# Mutating a minibinder against a metal-dependent hydrolase

The target is a metal-dependent hydrolase from unclassified Elusimicrobiota.

Target sequence: MAACITPKRVNVKPAEAEVKFQRLVSAWAKKIHAEPSRIRFQKMTKKWASCSTAGQITFNTALFAKSRKFQEAVVVHELVHLLVPNHGKLFRSIFLSFVPVGEKIFKGVSC

Starting binder sequence: SLEERAEEFLKTIDKNYGGDDRRYIKRQFKHILKAPKKEQIEQLKAHIKVFRDIMNKKDLDEMVSLIKESAQ

A model of the two together, with the target as the first chain:
Amino acid sequence: MAACITPKRVNVKPAEAEVKFQRLVSAWAKKIHAEPSRIRFQKMTKKWASCSTAGQITFNTALFAKSRKFQEAVVVHELVHLLVPNHGKLFRSIFLSFVPVGEKIFKGVSC
Amino acid sequence: SLEERAEEFLKTIDKNYGGDDRRYIKRQFKHILKAPKKEQIEQLKAHIKVFRDIMNKKDLDEMVSLIKESAQ
């Protein structure tokens, strides 16, 4: 019995979700003019995402099951942190200019 | 030249604004001017509400004028 053992992916759903999510992040980064230095994906229990002072953004893999509107709000929120580290007036102005309904979603997103 | 006017505009921003506002205005202005000409007006439109929130009218009018000229 010779099994066709191929290391090639046949069904790598997390990788497909990561690629799709990376494209979403890239599109928003271009629009906002905020490029992360690195994007990572990690299962998280308390946060939807985090942003380091060096510009690395880590996204919770739980986001892959959320609606596109929720995903976009989290993505934009983290990208705006690359421009304005604090949640002050400028941060809110930028965030709401791109995600007008984001204040409801905003209170559920960890920075 | 347009480049000279853009440099003078950046100096005006350094003079008139501080902190995160200054940094945001300069960063976005530079990014818009580096974009392909056909994209520059769309990018200005995407950020104009924030610019209105933080810039005086004289400086905003000059920014808009520079970007419109660049996009021609």

All structures and binding effects here are predicted; none has been measured.

## V50A

V50, on the binder's third helix, rests against target I94. Would the V50A variant be a stronger or a weaker candidate for binding?

Result: Weaker, the prediction suggests, so the starting sequence remains the working design. The variant cannot be placed on the target with confidence. Alanine is probably too short to cover the hydrophobic side chain of I94.

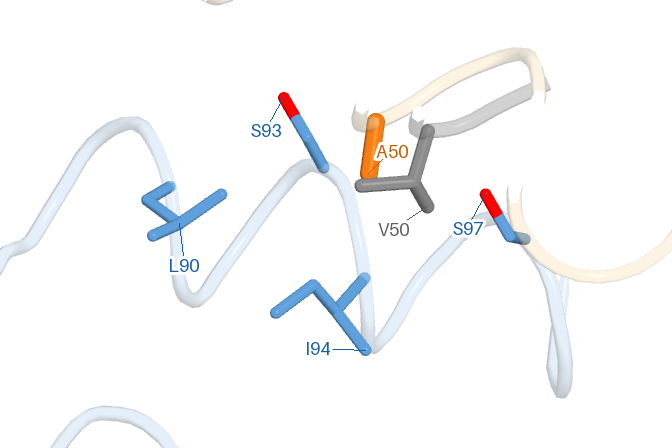
V50A beside target L90, S93, I94 and S97, with the old side chain gray, the new one orange and target residues blue. Here and below, any dashes link polar atoms that lie close in one sampled model; the discussion ignores those that don't recur across predictions.

## D21Y and H31E

On the binder's second helix, D21 grazes target L90 and H31 lies against target H33. Which better describes the variant with D21Y and H31E: a stronger predicted binder than the working design, or a weaker one?

Result: A far stronger binder, as modelled, and both mutations are kept. Y21 packs against L90, while E31 stays against H33. An aromatic ring plausibly suits leucine better than a carboxylate does, and glutamate may complement histidine, but neither mutation can be credited alone.

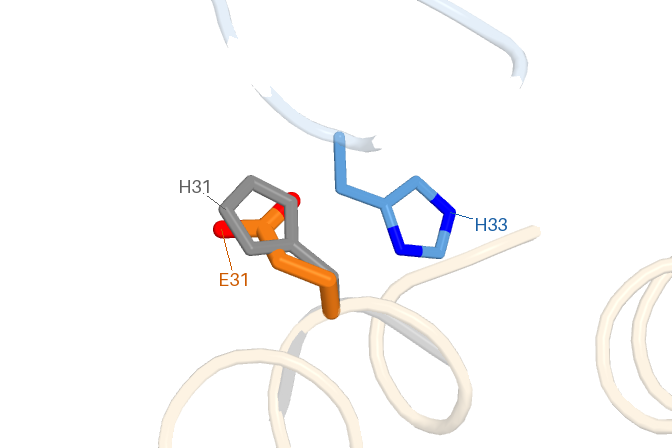
H31E beside target H33.

## D53E

Binder D53 hydrogen-bonds to target S93. If D53E went into the binder, would the modelled complex be more or less stable?

Result: About equally stable in the prediction, and D53 stays. The longer glutamate makes the same bond, which may explain the tolerance. Elsewhere, binder D20 and H47 gain contacts while R27 and Q28 lose theirs with target H33.

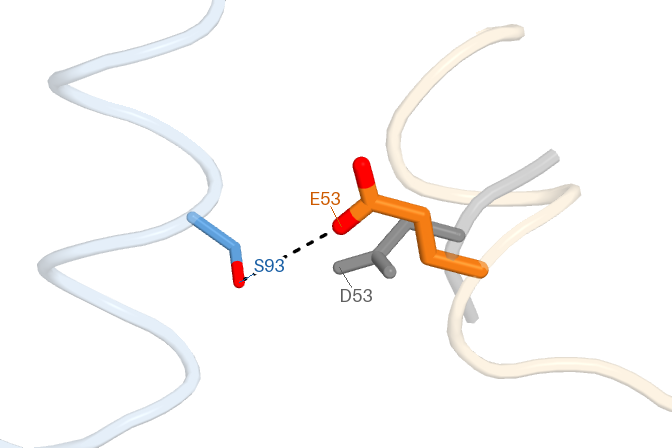
D53E beside target S93.

## I54M

Binder I54 sits against target L90. Would I54M make a stronger or a weaker candidate?

Result: Much weaker, by prediction, so I54 stays. Methionine still reaches L90, and the changes elsewhere also appeared with the harmless D53E, so contacts do not explain the drop. Perhaps branched isoleucine fills this space more firmly than a flexible chain.

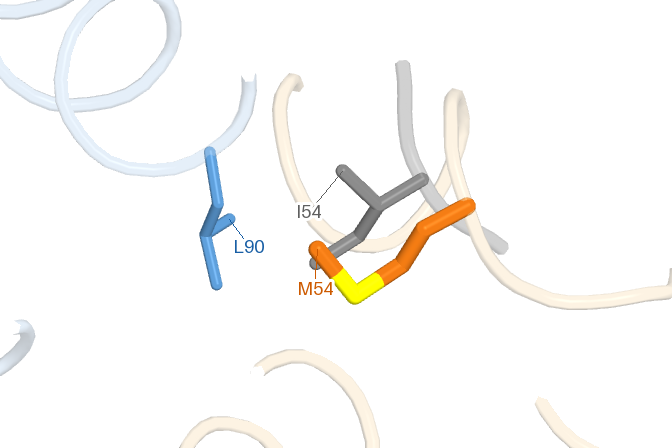
I54M beside target L90.

## Y21D and E31K

Binder Y21 touches target L90, and binder E31 touches target H33. With Y21D and E31K, is the design expected to bind more strongly or more weakly?

Result: Far more weakly, as computed, and neither mutation is kept. D21 hardly reaches L90. K31 bonds to the H33 backbone, but binder R27 and Q28 lose their bonds to that residue, and R27 leaves target L83. The lost ring, the reversed charge or both could be responsible.

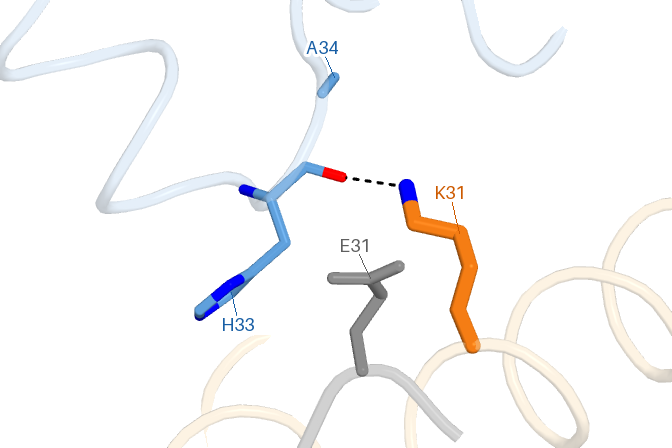
E31K beside target H33 and A34.

## Q28T

Q28, on the binder's second helix, hydrogen-bonds to the backbone of target I32 and both bonds to and packs against target H33. Would Q28T leave the modelled complex more or less stable?

Result: Much less stable in the prediction, so Q28 stays. Threonine makes no lasting contact, and the bonds from binder H47 to target K31 and from binder D53 to target S93 disappear, though other contacts form. Glutamine's reach and its amide, which can both donate and accept hydrogen bonds, seem important here.

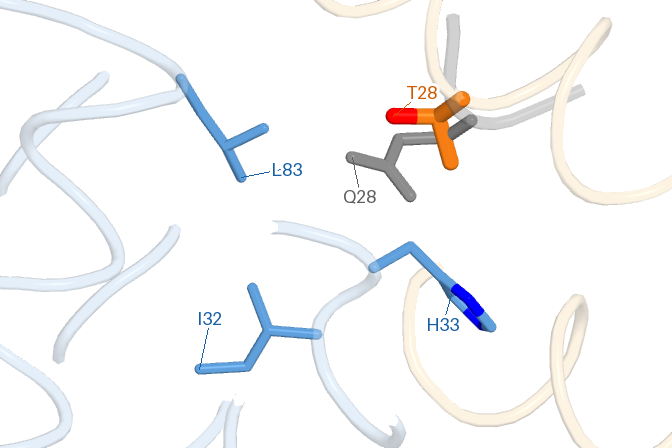
Q28T with target I32, H33 and L83.

## Y21W and H47V

Binder Y21 lies against target L90. H47, on the binder's third helix, bonds to the backbone of target K31 and touches target I32 and H33. Would Y21W with H47V give a stronger or a weaker candidate?

Result: Weaker, the prediction suggests, and both are dropped. W21 still meets L90, but V47 has no steady partner, and binder Q28 and E31 lose contact with H33. Valine's side chain cannot hydrogen-bond, a likely cost, although tryptophan may share the blame.

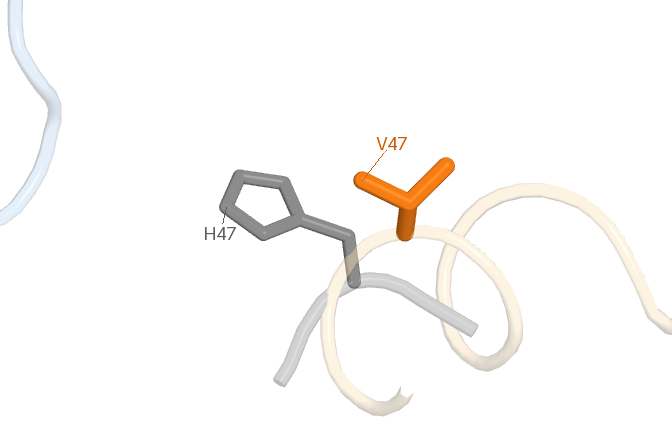
H47V, with the old binder laid onto the new pose and no target residue near enough to draw.

## A46L

A46, on the binder's third helix, only brushes target F98. Is the A46L variant a stronger or a weaker predicted binder than the working design?

Result: A stronger binder, as modelled, and A46L joins the working design. Leucine packs against target K31 and F98. It probably buries nonpolar surface on the lysine's stalk and the phenylalanine ring that alanine leaves exposed.

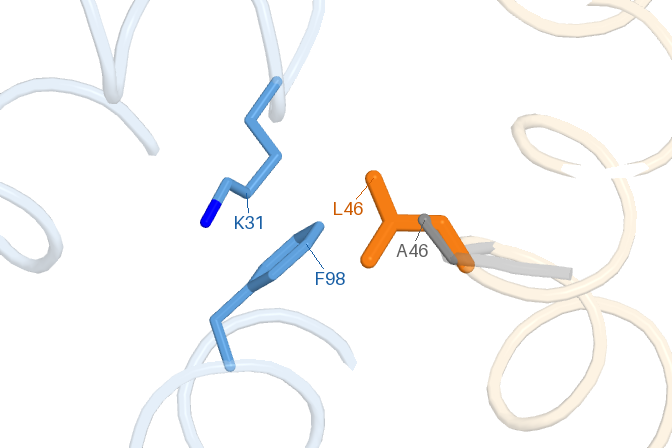
A46L beside target K31 and F98.

## Y21W

Binder Y21, which contacts target L90, now changes alone. If Y21W went in, would the modelled complex be more or less stable?

Result: Far less stable, by prediction, so Y21 stays. The binder shifts, with W21 bonding to the backbone of target I32 and touching I32, L83, I94 and F98. Binder Q28 and D53 each lose a hydrogen bond, and binder R27 leaves L83. The larger ring appears to gain its contacts at the expense of the wider interface.

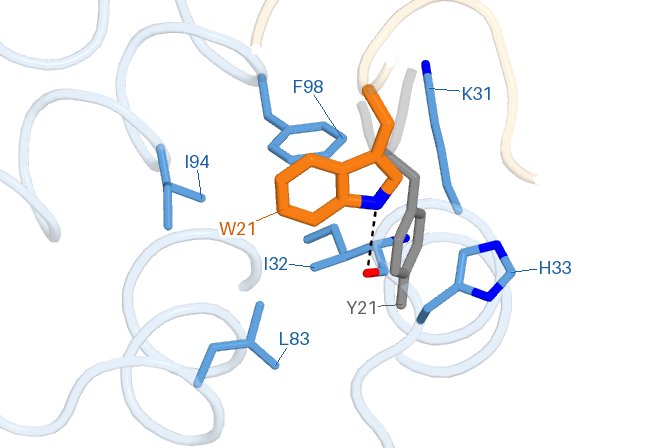
Y21W with target K31, I32, H33, L83, I94 and F98, the old binder laid onto the new pose.

## I48M

I48, on the binder's third helix, has no consistent contact with the target. Would I48M make a stronger or a weaker candidate?

Result: Stronger, according to the prediction, and I48M is carried forward. Methionine has no consistent target contact either, so the interface offers no explanation. It might improve packing within the binder, but that is a guess.

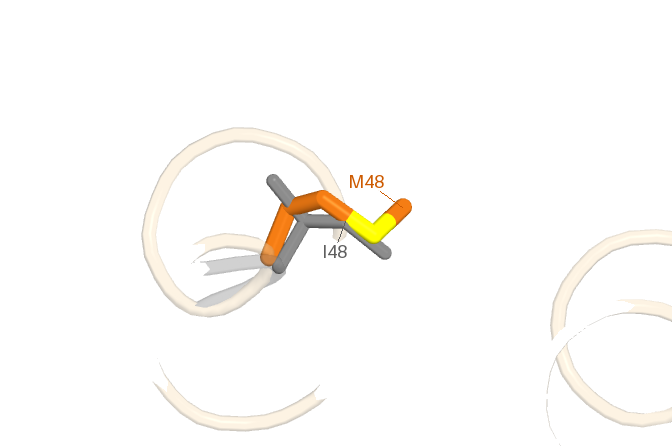
I48M, with no target residue near enough to draw.

## L46G

Binder L46 covers target K31 and F98. Is the L46G variant expected to be a stronger binder or a weaker one?

Result: A much weaker one, as computed, so L46 stays. Glycine scarcely meets F98, and binder Q28 loses its hold on target I32 and H33. Removing the side chain probably costs hydrophobic packing, and glycine may also loosen the helix.

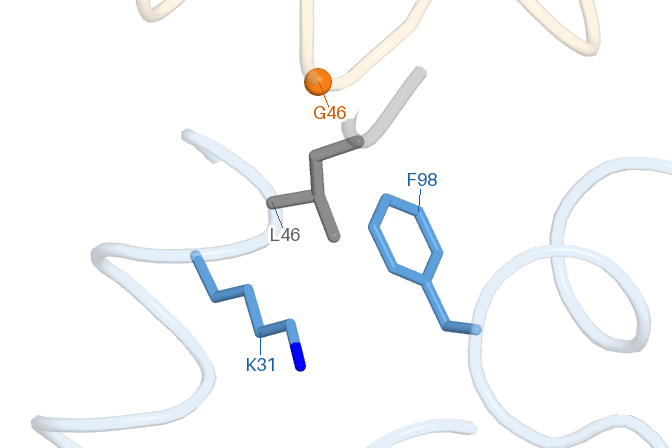
L46G with target K31 and F98.

## Y24W

Y24, on the binder's second helix, rests on target L83 and I94. Would Y24W make the modelled complex more or less stable?

Result: Less stable in the prediction, and Y24 stays. Tryptophan keeps both partners and adds target I32, while binder H47 stops touching target H33. The extra bulk may disturb the fit nearby.

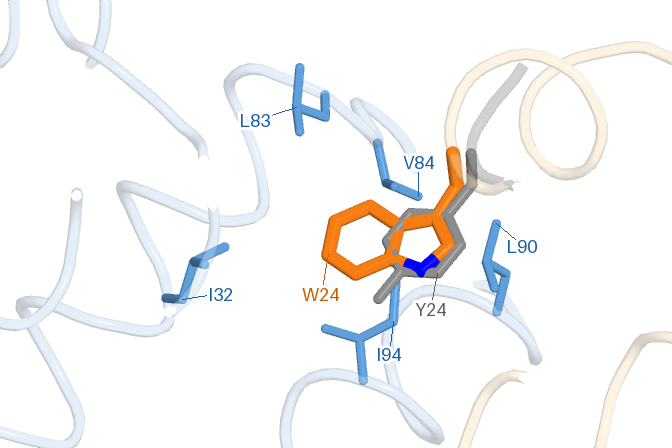
Y24W among target I32, L83, V84, L90 and I94.

## R27K

Binder R27 bonds to the backbone of target H33 and leans on target L83. Would R27K give a stronger or a weaker candidate?

Result: Neither; it is predicted to be about equivalent, and R27 stays. Lysine keeps the L83 contact without the hydrogen bond. This suggests that the bond adds little and that either long, positive side chain serves.

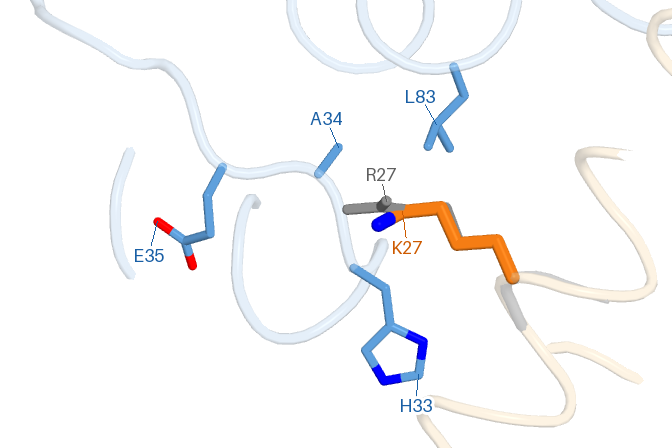
R27K with target H33, A34, E35 and L83.

## H47F and I54F

Binder H47 engages target K31, I32 and H33, while binder I54 meets target L90. Do H47F and I54F together make a stronger or a weaker predicted binder?

Result: A far weaker one, as modelled, and neither is kept. No reliable arrangement of the complex emerges, so there are no new contacts to read. Phenylalanine cannot make histidine's hydrogen bond and may be too bulky at position 54, but the effects cannot be separated.

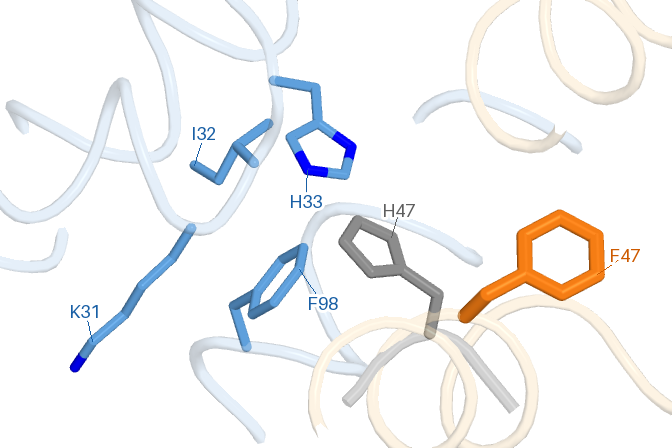
H47F with target K31, I32, H33 and F98, the variant laid onto the earlier design's pose.

## E31G

Binder E31 lies against target H33. If E31G went in, would the modelled complex be more or less stable?

Result: Much less stable, by prediction, so E31 stays. Glycine makes only glancing contact with H33. Lost packing and a more flexible second helix are both plausible causes.

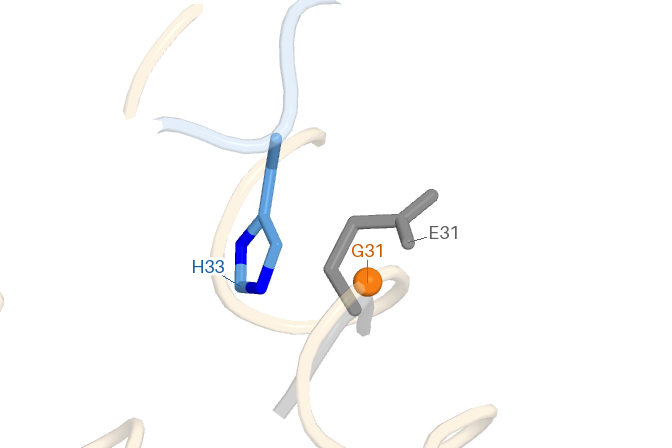
E31G beside target H33.

## Y24I

The ring of binder Y24 spans target L83 and I94. Would Y24I make a stronger or a weaker candidate?

Result: Far weaker, the prediction suggests, and Y24 stays. Isoleucine touches target L83, V84 and L90 but misses I94. Binder R23 gains a bond to the L83 backbone, while binder Q28 loses one to target H33. Hydrophobicity alone seems insufficient without the ring's reach.

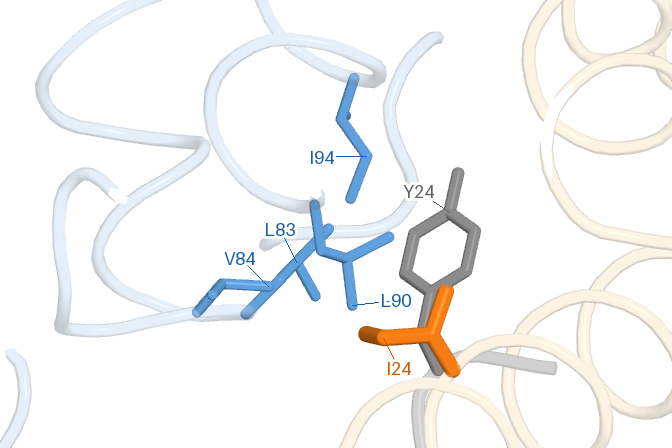
Y24I among target L83, V84, L90 and I94.

## Y24H and D53K

Binder Y24 contacts target L83 and I94, and binder D53 bonds to target S93. With Y24H and D53K, is binding expected to be stronger or weaker?

Result: Weaker, as computed, and both are dropped. H24 keeps I94 but loses L83, K53 still bonds to S93, and binder E39 gains a salt bridge with target K30. The smaller, more polar ring may cover the patch poorly, though the charge reversal could also contribute.

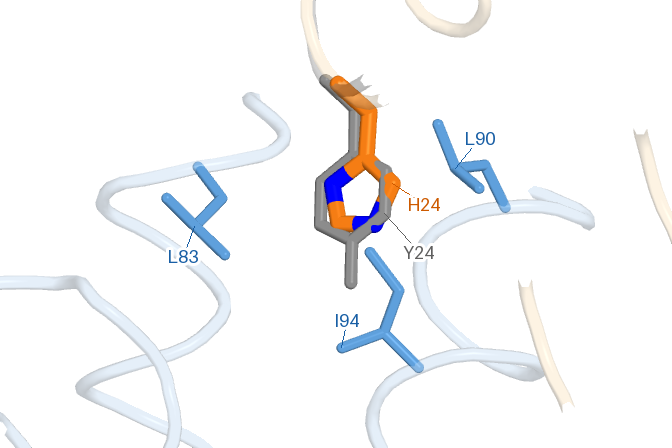
Y24H with target L83, L90 and I94.

## K49R and D53E

On the binder's third helix, K49 touches target S97 and D53 bonds to target S93. Would K49R with D53E leave the modelled complex more or less stable?

Result: About equally stable in the prediction, so the working design is unchanged. Both contacts persist, probably because each replacement keeps the original charge and can still reach its serine.

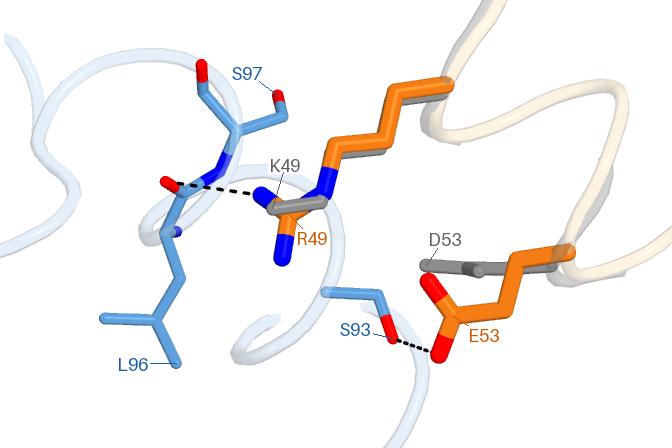
K49R and D53E with target S93, L96 and S97.

## What the target wants from a binder

The best design carries D21Y, H31E, A46L and I48M. It is predicted to bind far better than the starting design, with a confidently modelled interface.

Final binder sequence: SLEERAEEFLKTIDKNYGGDYRRYIKRQFKEILKAPKKEQIEQLKLHMKVFRDIMNKKDLDEMVSLIKESAQ

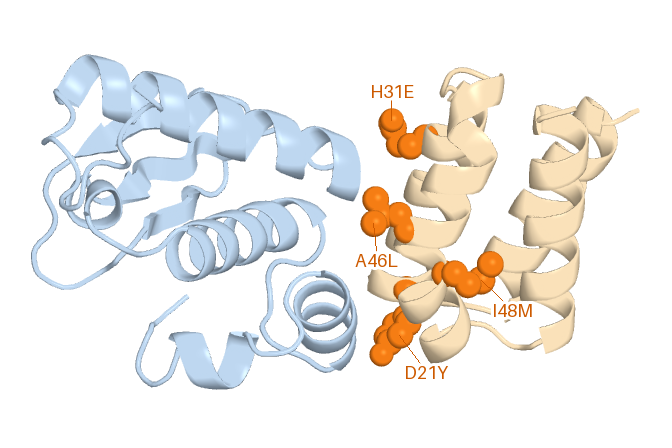
The final complex, with the target pale blue, the binder pale orange and side chains that differ from the start as orange spheres.

The predictions favor closely sized side chains over the target's hydrophobic residues. The binder's second helix places Y21 on target L90 and Y24 across L83 and I94. Its third helix places L46 on target K31 and F98, V50 on I94, and I54 on L90. Methionine is favored at binder position 48, for reasons the contacts do not reveal.

Around target K31, I32 and H33, the favored designs keep polar side chains: binder Q28 and H47 hydrogen-bond to the target backbone, Q43 bonds to H33, and E31 rests against it. There is more freedom at binder positions 27, 49 and 53, where swaps that preserve charge make little predicted difference.

The predictions argue against shrinking binder residues 28, 31, 46 or 50, against tryptophan at 21 or 24, and against isoleucine at 24 or methionine at 54. Nonpolar replacements for H47 also look unpromising, though they appear only alongside other mutations. Added bulk is favored where it reaches uncovered hydrophobic surface and leaves the surrounding contacts intact.